Editing an antibody Fv against a flavin reductase family protein

The target, a flavin reductase family protein from Alphaproteobacteria: MAQVEIVCEPRFINSHSFRTTMSKFATGVAVLTSLHEGQRFGMTINSLTSVSLDPHQILVCLNQGSATGNAIRSSGRFAVNLLDRDQQDVARSFVGRDAKRFDCTACTTSVAGLPLVEGALAYLVCRVSDILPSGDHDIVIGDVVECWQRDGEPLVFYSGAYGSFESDALRLRACGTSA

The starting Fv: VH: EVQLVESGGGLVQPGGSLRLSCAASGFTFGDYYMNWVRQAPGKGLEWVGEILTKPNDYTTHYAESVKGRFTISRDDSKNSLYLQMNSLKTEDTAVYYCARDEPDTNFWYIPDYDMNPWGQGTTVTVSS VL: DIVMTQTPLSLSVTPGQPASISCKSSQSVKSDSGKNLLNWVLQKPGQSPQRLIYEVSNRSSGVPDRFSGSGSGTDFTLKISRVEAEDVGVYYCMQSLKGLTFGQGTKLEIK

Structure prediction before any mutation:
């Protein structure tokens, strides 16, 4: 009872506390790709959420004014490339300035010509349905028009670090059957 | 806790050489750009140079005042940043700081983003 | 090179009064992600530099809310709503888009 009443007092909301709190939400890691006027764009994200089963929709959240976000707004299309546990270097290559991006990352292409990261665990090819500004980000809603996946393990991000997923069944089997 | 600790400063004669080190802890060192910054006595802060990360082939850039004389390197396996200073001049007398800079992204919620990205400094004196 | 120009270079402020420091960059400090990589750094007497503000307006952990940053384009401002004795030192604006380039510094003193 008393703890609910102090929601407005002990919250210590600021950039640090917000980022620290959000870092406790483990996510997959993806490379968002687009194509505009023959130029490829890409950036590493973890803001993917499924939205709807009918129609098939997802969203991603992008900082306003990003080069990839501008390309998506102009072209109306994007792909989300879910990364495999062994693709940390790919994730890093789409972050920061002077990064090699497509120069060191092999891609195939979708039917519509969008870059698809080779070796990815899965991808979703989307047509933009809506773009909704919210604070300092845009919420980009996409209708999924193509998807693909394979067996494998995801690249995971938690508390500022890359990691991998291990199911309880796999961990227990490795302990019980290992020689 | 993020920490950067510089070492290797001292007294050296003009024309001499000195190697500074910066030991990093509390974060994934290999993910961050690293910089050297110096401050001459009574003067403002002056950027010395930077070294980027592995995806950037560890590219370095230097201020014009030190280009050709100073070399920045890093060893990600040891969480260490280095500054090799050759052909030292009296104008190189300063406190030298290592400074962390992070790749720009709003994608990551990184708990140590708000930490102070500066070390404590090490003093280099170039005097005959 | 991105040149950072601060004004004023010196401030003498009565305790409890506001202070304002202007910083202009010679070119955009906007990154590919759309953020302005403009920082404010304080060096207190006898201490190493400390980052106060990053990305124009975000306070670093432990920085009092009397410090605020604002700006866009190439024009940026640091404000202190009520100066306290502990705020003395030299304030630098710093871009972090290409290396780290500093303004000349603004020395803040108490009257």
């Amino acid at each position: 009872m008393a703890q609910v009443e102090i929601v407005c007092e002990p919250r210590f909301i600021n950039s640090h506390s917000f980022r620290t709190t959000m870092s406790k939400f483990a996510t997959g890691v993806a490379v968002l790709t687009s194509l505009h006027e023959g130029q490829r764009f890409g950036m590493t994200i973890n803001s993917l959420t499924s939205v709807s089963l009918d129609p098939h929709q997802i969203l991603v959240c992008l900082n306003q004014g990003s080069a990839t976000g501008n390309a998506i707004r102009s072209s109306g299309r994007f792909a989300v490339n879910l990364l495999d546990r062994d693709q940390q270097d790919v994730a890093r290559s789409f972050v920061g300035r002077d990064a090699k991006r497509f120069d060191c990352t092999a891609c195939t292409t979708s039917v519509a010509g969008l870059p698809l990261v080779e070796g990815a665990l899965a991808y979703l090819v989307c047509r933009v349905s809506d773009i909704l500004p919210s604070g300092d980000h845009d919420i980009v809603i996409g209708d999924v028009v193509e998807c693909w996946q394979r067996d494998g393990e995801p690249l995971v991000f938690y508390s500022g670090a890359y990691g991998s997923f291990e199911s309880d069944a796999l961990r227990l089997r490795a302990c019980g059957t290992s020689a | 806790e993020v920490q950067l600790v510089e070492s290797g400063g001292g007294l050296v004669q003009p024309g001499g050489s000195l190697r500074l080190s910066c030991a990093a802890s509390g974060f994934t060192f290999g993910d961050y750009y690293m910089n050297w910054v110096r401050q001459a006595p009574g003067k403002g802060l002056e950027w010395v140079g930077e070294i980027l990360t592995k995806p950037n082939d560890y590219t370095t850039h230097y201020a014009e005042s030190v280009k050709g004389r100073f070399t920045i390197s890093r060893d990600d396996s040891k969480n260490s940043l280095y500054l090799q200073m050759n052909s030292l001049k009296t104008e190189d007398t300063a406190v030298y700081y290592c400074a962390r800079d992070e790749p720009d992204t709003n994608f990551w919620y990184i708990p140590d983003y708000d930490m102070n990205p500066w070390g404590q400094g090490t003093t280099v004196t170039v005097s005959s | 090179d991105i040149v950072m120009t601060q004004t004023p270079l010196s401030l003498s402020v009565t305790p409890g009064q506001p202070a304002s420091i202007s910083c202009k960059s010679s070119q955009s400090v906007k990154s590919d992600s759309g953020k302005n990589l403009l920082n404010w750094v304080l060096q207190k007497p006898g201490q190493s530099p400390q980052r106060l503000i990053y990305e124009v307006s975000n306070r670093s952990s432990g920085v009092p809310d009397r410090f605020s940053g604002s700006g866009s384009g190439t024009d940026f401002t640091l404000k202190i709503s009520r100066v306290e004795a502990e705020d003395v030192g030299v304030y630098y604006c710093m871009q972090s888009l290409k290396g780290l380039t500093f303004g000349q510094g603004t020395k803040l003193e108490i009257k």

Residues prefixed H: or L: belong to the antibody's heavy or light chain, and those without a prefix belong to the target. Numbering is sequential along each chain and follows no antibody scheme. Every structure and binding outcome here comes from computation rather than experiment.

The site has a largely nonpolar patch, including M22, V29, I45 and F157, where CDR-H3 rests. A charged stretch carrying R92, R97, D98 and K100 meets CDR-H1 and CDR-H2. The light chain reaches N63 and A67 with CDR-L1, and the helix bearing S15 and H16 with CDR-L2. Each round edits the parent sequence, meaning the best design so far, and is judged against it.

Might the H:Y109K/L:Y54H variant be expected to bind the target more poorly?

Yes, poorer binding is expected. In CDR-H3, H:Y109 lies against M22 and S23, while lysine keeps only M22. The framework residue L:Y54 just grazes S15 and R19, and histidine there forms a hydrogen bond to R19, although L:N58 loses its bond to S15. Trading a broad ring for a flexible, charged chain may cover this helix less well, but the paired edits cannot be judged separately. Neither is kept.

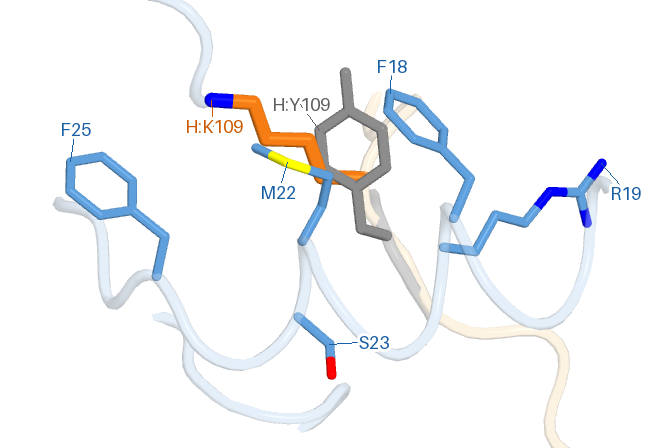
H:Y109K beside F18, R19, M22 and S23, with the old side chain in gray, the new one in orange and target residues in blue. Dashes in these pictures mark polar contacts in a single prediction; the text goes by what most predictions agree on, which may be fewer bonds.

May I ask whether H:N56Y is bad news for binding?

Yes, the prediction is bad news. The CDR-H2 asparagine hydrogen-bonds to the backbone of R97 and D98. Tyrosine instead leans on S93 and G96 and bonds to their backbone. Meanwhile H:Y33 loses its bond to the R97 backbone, and H:D57 its salt bridge with K100. The larger residue seems to disturb a polar network that the short amide fits, so asparagine stays.

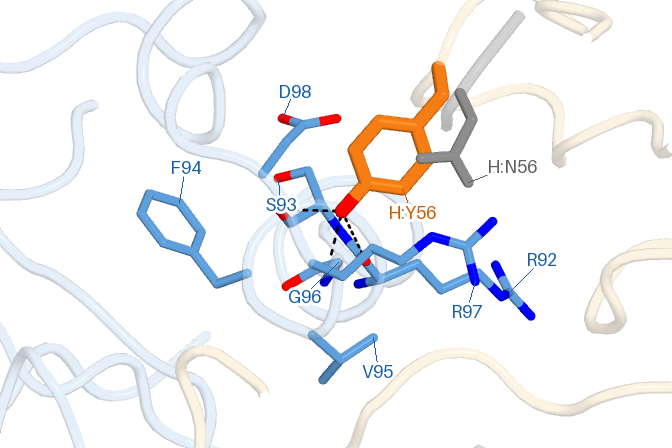
H:N56Y beside the target stretch from R92 to D98.

Is the H:Y33L/H:D57E variant worse at binding than the parent sequence?

Yes, it is predicted to be worse. H:Y33 in CDR-H1 rests against R97 and hydrogen-bonds to its backbone, whereas leucine, with neither ring nor hydroxyl, hardly reaches it. In CDR-H2, H:E57 preserves the salt bridge with K100 and adds packing there. The lost tyrosine therefore looks the likelier cause, though it is not tested alone. Both edits are dropped.

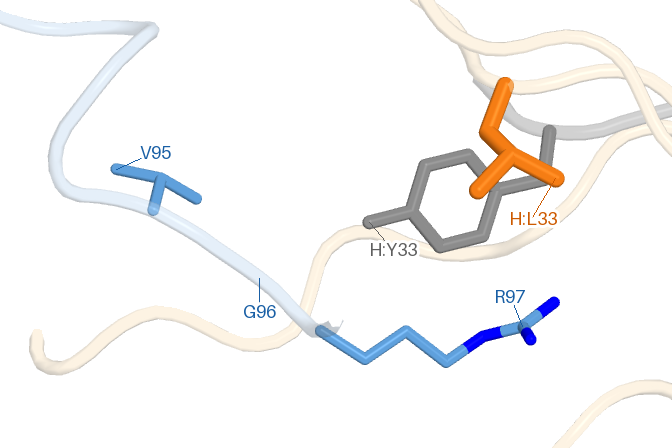
H:Y33L with V95, G96 and R97.

What's the verdict on L:G34R?

Unfavorable, with weaker binding predicted. This CDR-L1 glycine only brushes the stretch from N63 to S66. Arginine settles against N63 and bonds to the Q64 backbone, but contacts shift elsewhere: H:P111 leaves S23 and S159, and H:N56 loses its bond to D98, even as H:Y109 gains F157 and G160. Making room for a long side chain may move the Fv into a poorer overall fit. The starting design remains the parent sequence.

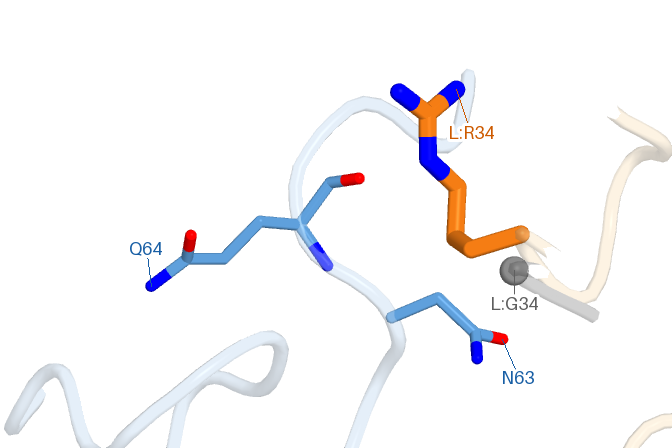
L:G34R near N63 and Q64, with the old binder laid onto the new pose.

Which tag fits H:F107L: better, worse or tie?

Better, and by a large predicted margin. This CDR-H3 phenylalanine contacts V29, T44, I45 and N46. Leucine gives up V29, holds the others and adds F157 and Y162. Farther away, H:L52 now meets D98 and L:D32 packs against A67. A smaller, branched hydrophobic side chain probably nestles into this patch more easily than a rigid ring. H:F107L joins the parent sequence.

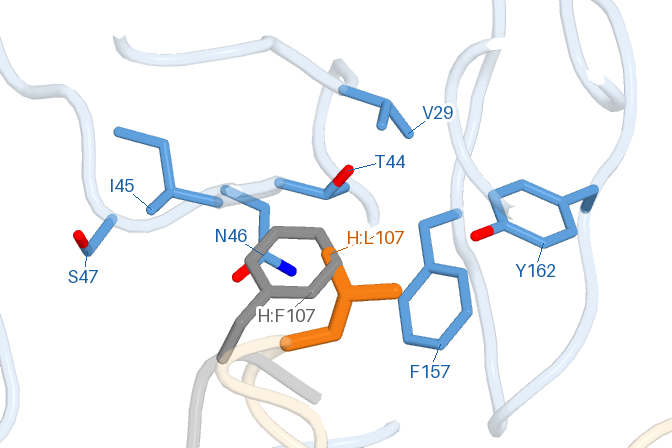
H:F107L among V29, T44, I45, N46, F157 and Y162.

Does the H:L107P variant gain or lose affinity for the target?

It loses a great deal of predicted affinity. Leucine spans the patch from T44, I45 and N46 to F157 and Y162, but the proline variant cannot be placed reliably on the target, so its contacts are unknown. Proline has a short reach and restricts the backbone, which could both remove packing and distort the loop. Leucine stays.

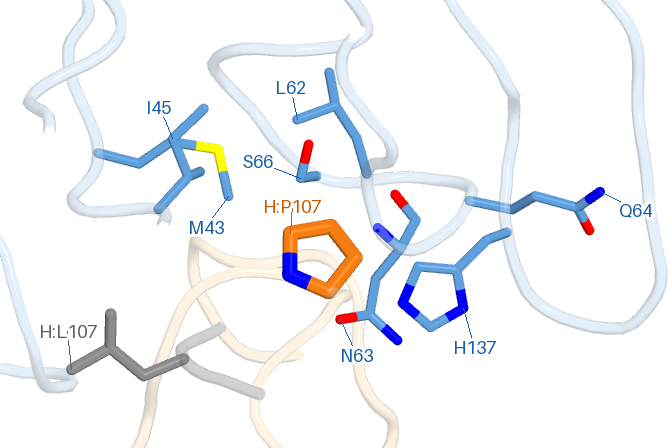
H:L107P near M43, I45, N63 and H137, with the variant laid onto the earlier design's pose.

Might H:W108K be expected to weaken binding?

No, the variant should bind better, according to the model. The CDR-H3 tryptophan sits against S47, C61 and H137, and its backbone hydrogen-bonds to N46. Lysine retains that bond and the packing against H137, lets go of S47 and C61, and adds a hydrogen bond to H137. A slender chain with a polar tip apparently suits this spot better than a bulky ring. H:W108K is carried forward with H:F107L.

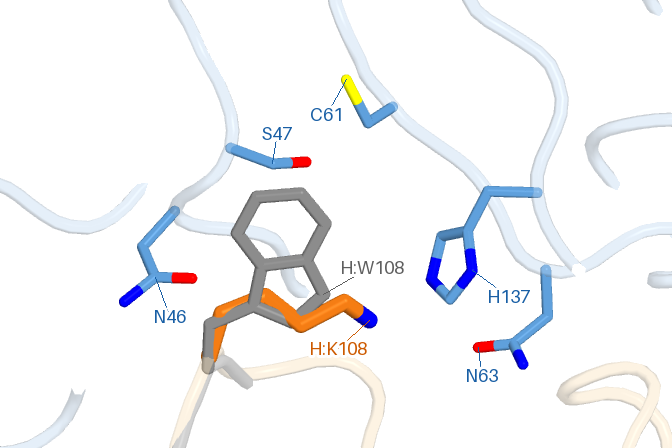
H:W108K with N46, S47, C61 and H137.

Is H:D101E/L:K30Q bad news for binding?

No, the computed result is good news. In CDR-H3, H:D101 and H:E101 both form a salt bridge with R97. In CDR-L1, L:K30 skims G65, and glutamine skims Q64 and G65. Elsewhere, L:Y54 stops packing against R19 and L:S96 loses a backbone hydrogen bond to R97, so the contacts do not explain the gain. Glutamate's longer reach or the removal of a positive charge might help, but neither edit can take the credit alone. Both enter the parent sequence.

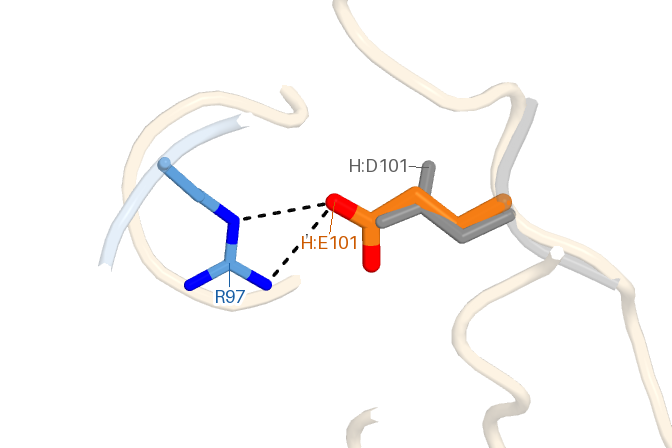
H:D101E beside R97.

Does H:G30L/L:S60D bind worse than the parent sequence?

No, the two are predicted to be comparable. H:G30 in CDR-H1 has no lasting contact with the target, and leucine there reaches R92. L:S60 in CDR-L2 makes no stable contact, and neither does its replacement. The added packing brings no evident net benefit, and the parent sequence stands.

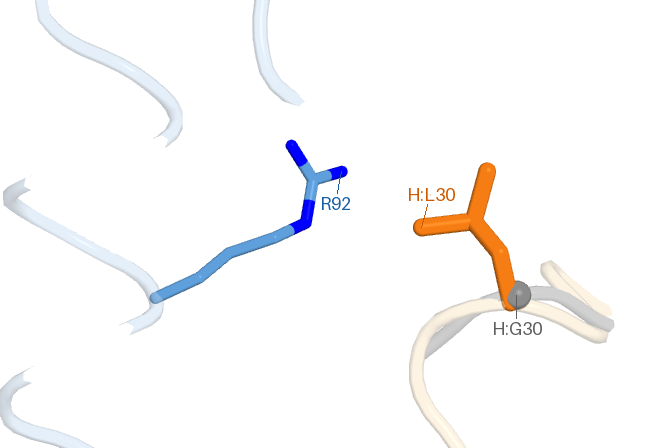
H:G30L beside R92.

What's the verdict on H:Y109V?

Strongly unfavorable, with much weaker binding expected. In the current parent sequence, H:Y109 covers F18, R19 and M22. Valine keeps M22 but exchanges the other two for S23 and F157, while the neighboring H:I110 and H:P111 lose G160 and T20, respectively. Hydrophobic character alone seems insufficient. The helix probably favors the ring's length and broad face, which also fits the earlier result with lysine here. Tyrosine is retained.

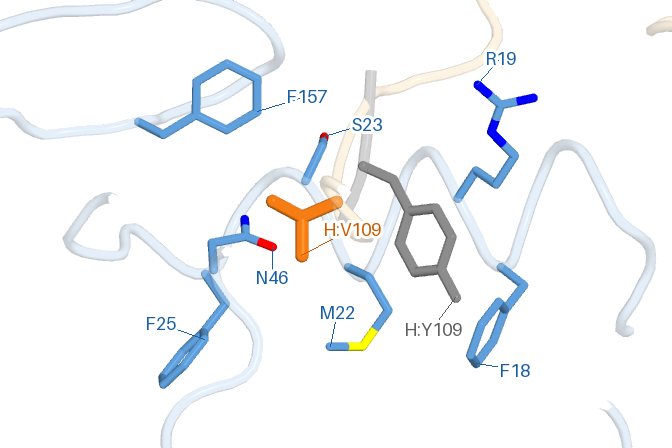
H:Y109V among F18, R19, M22, S23 and F157.

Should L:G99K be tagged better, worse or tie?

A tie, as modelled. The CDR-L3 glycine makes only glancing contact with R97, and lysine finds no steady partner, although H:N106 gains a hydrogen bond to N63. The new side chain probably stays in solvent, where it matters little. The edit is not adopted.

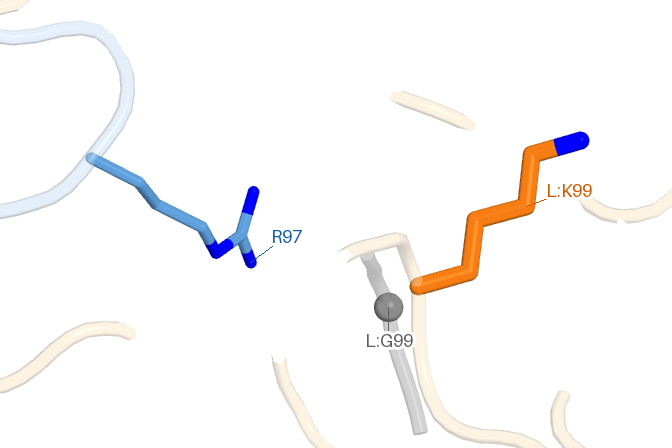
L:G99K with R97.

Can you tell me whether H:N106D/L:G99L gains or loses affinity?

Neither; predicted affinity is about the same. H:N106 in CDR-H3 rests on M43. Aspartate keeps that contact, packs against H137, and hydrogen-bonds to both H137 and the N63 backbone. L:L99, like the glycine, only grazes R97. However, H:L107 loses Y162, L:K35 loses N63, and H:E50 comes near the like-charged D98. Gains and losses may cancel, and the parent sequence is unchanged.

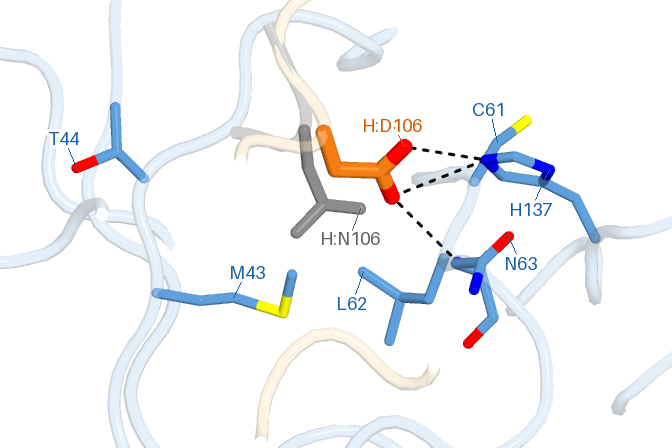
H:N106D with M43, N63 and H137.

Might H:D114I be expected to bind more poorly?

Yes, weaker binding is expected. The CDR-H3 aspartate lies against H16 and hydrogen-bonds to it, while isoleucine has no consistent contact with the target. H:D112 picks up packing against H16, but H:P111 loses T20 and H:Y113 loses R19. The aspartate likely helps tether the loop to this helix through a bond that a hydrocarbon side chain cannot make. It stays in place.

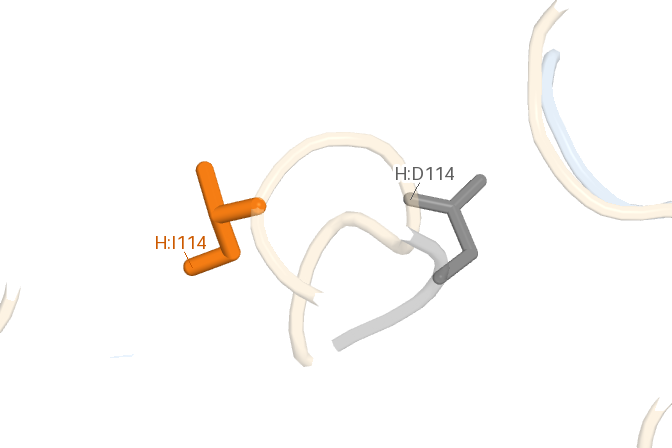
H:D114I with the old binder laid onto the new pose and no target residue close enough to be drawn.

Would H:K108G be bad news for binding?

Yes, very bad news: predicted binding falls sharply. Glycine preserves the backbone hydrogen bond to N46 but loses both the packing and the bond with H137. Tryptophan and lysine each reach H137, which suggests that a side chain is needed to fill this space. Glycine may also loosen the loop. Lysine is kept.

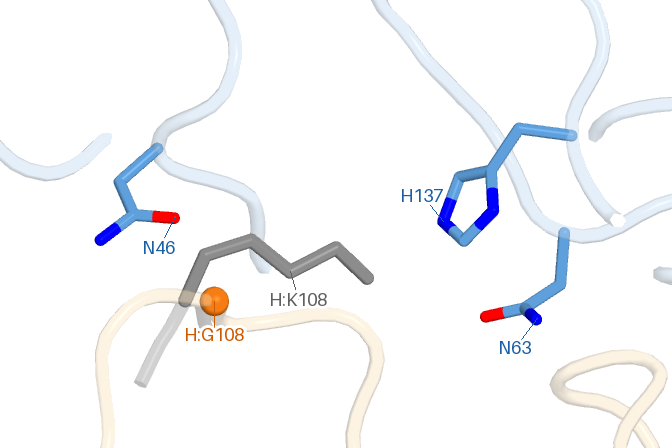
H:K108G with N46, N63 and H137.

Which design comes out best overall?

It is the one carrying H:D101E/H:F107L/H:W108K/L:K30Q. It is predicted to bind far better than the start, and its interface is modelled with confidence.

Its sequence: VH: EVQLVESGGGLVQPGGSLRLSCAASGFTFGDYYMNWVRQAPGKGLEWVGEILTKPNDYTTHYAESVKGRFTISRDDSKNSLYLQMNSLKTEDTAVYYCAREEPDTNLKYIPDYDMNPWGQGTTVTVSS VL: DIVMTQTPLSLSVTPGQPASISCKSSQSVQSDSGKNLLNWVLQKPGQSPQRLIYEVSNRSSGVPDRFSGSGSGTDFTLKISRVEAEDVGVYYCMQSLKGLTFGQGTKLEIK

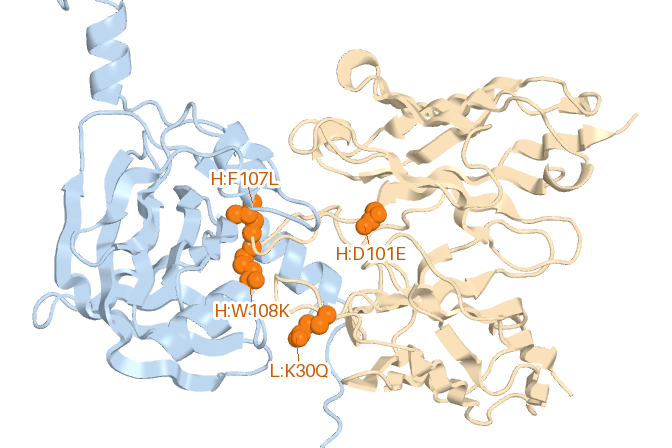
The whole final complex, with the target in pale blue, the binder in pale orange and the side chains that differ from the start as orange spheres.

What does this target want from a binder?

The predictions favor an interface carried by CDR-H3, with each side chain matched to its spot. They prefer a medium-sized, branched hydrophobic residue at H:107, against I45, F157 and Y162, and a long hydrogen-bonding side chain at H:108 to reach H137. Along the helix, they favor an aromatic ring at H:109 over F18, R19 and M22, and a polar partner such as aspartate at H:114 for H16.

Around the charged stretch, the favored design sets acidic residues against basic ones: H:D31 with R92, H:E50 and H:E101 with R97, and H:D57 with K100. It also keeps tyrosine at H:33 and a compact amide at H:56. The support for H:E101, L:Q30 and H:Y33 comes only from paired edits.

The predictions argue most strongly against proline at H:107, glycine at H:108 and valine at H:109, and also against a nonpolar H:114 or added bulk at H:56 and L:34. H:30, L:60 and L:99 appear tolerant of the residues tried. Extra local contacts do not reliably improve predicted binding, so each edit is best judged along with what it displaces elsewhere.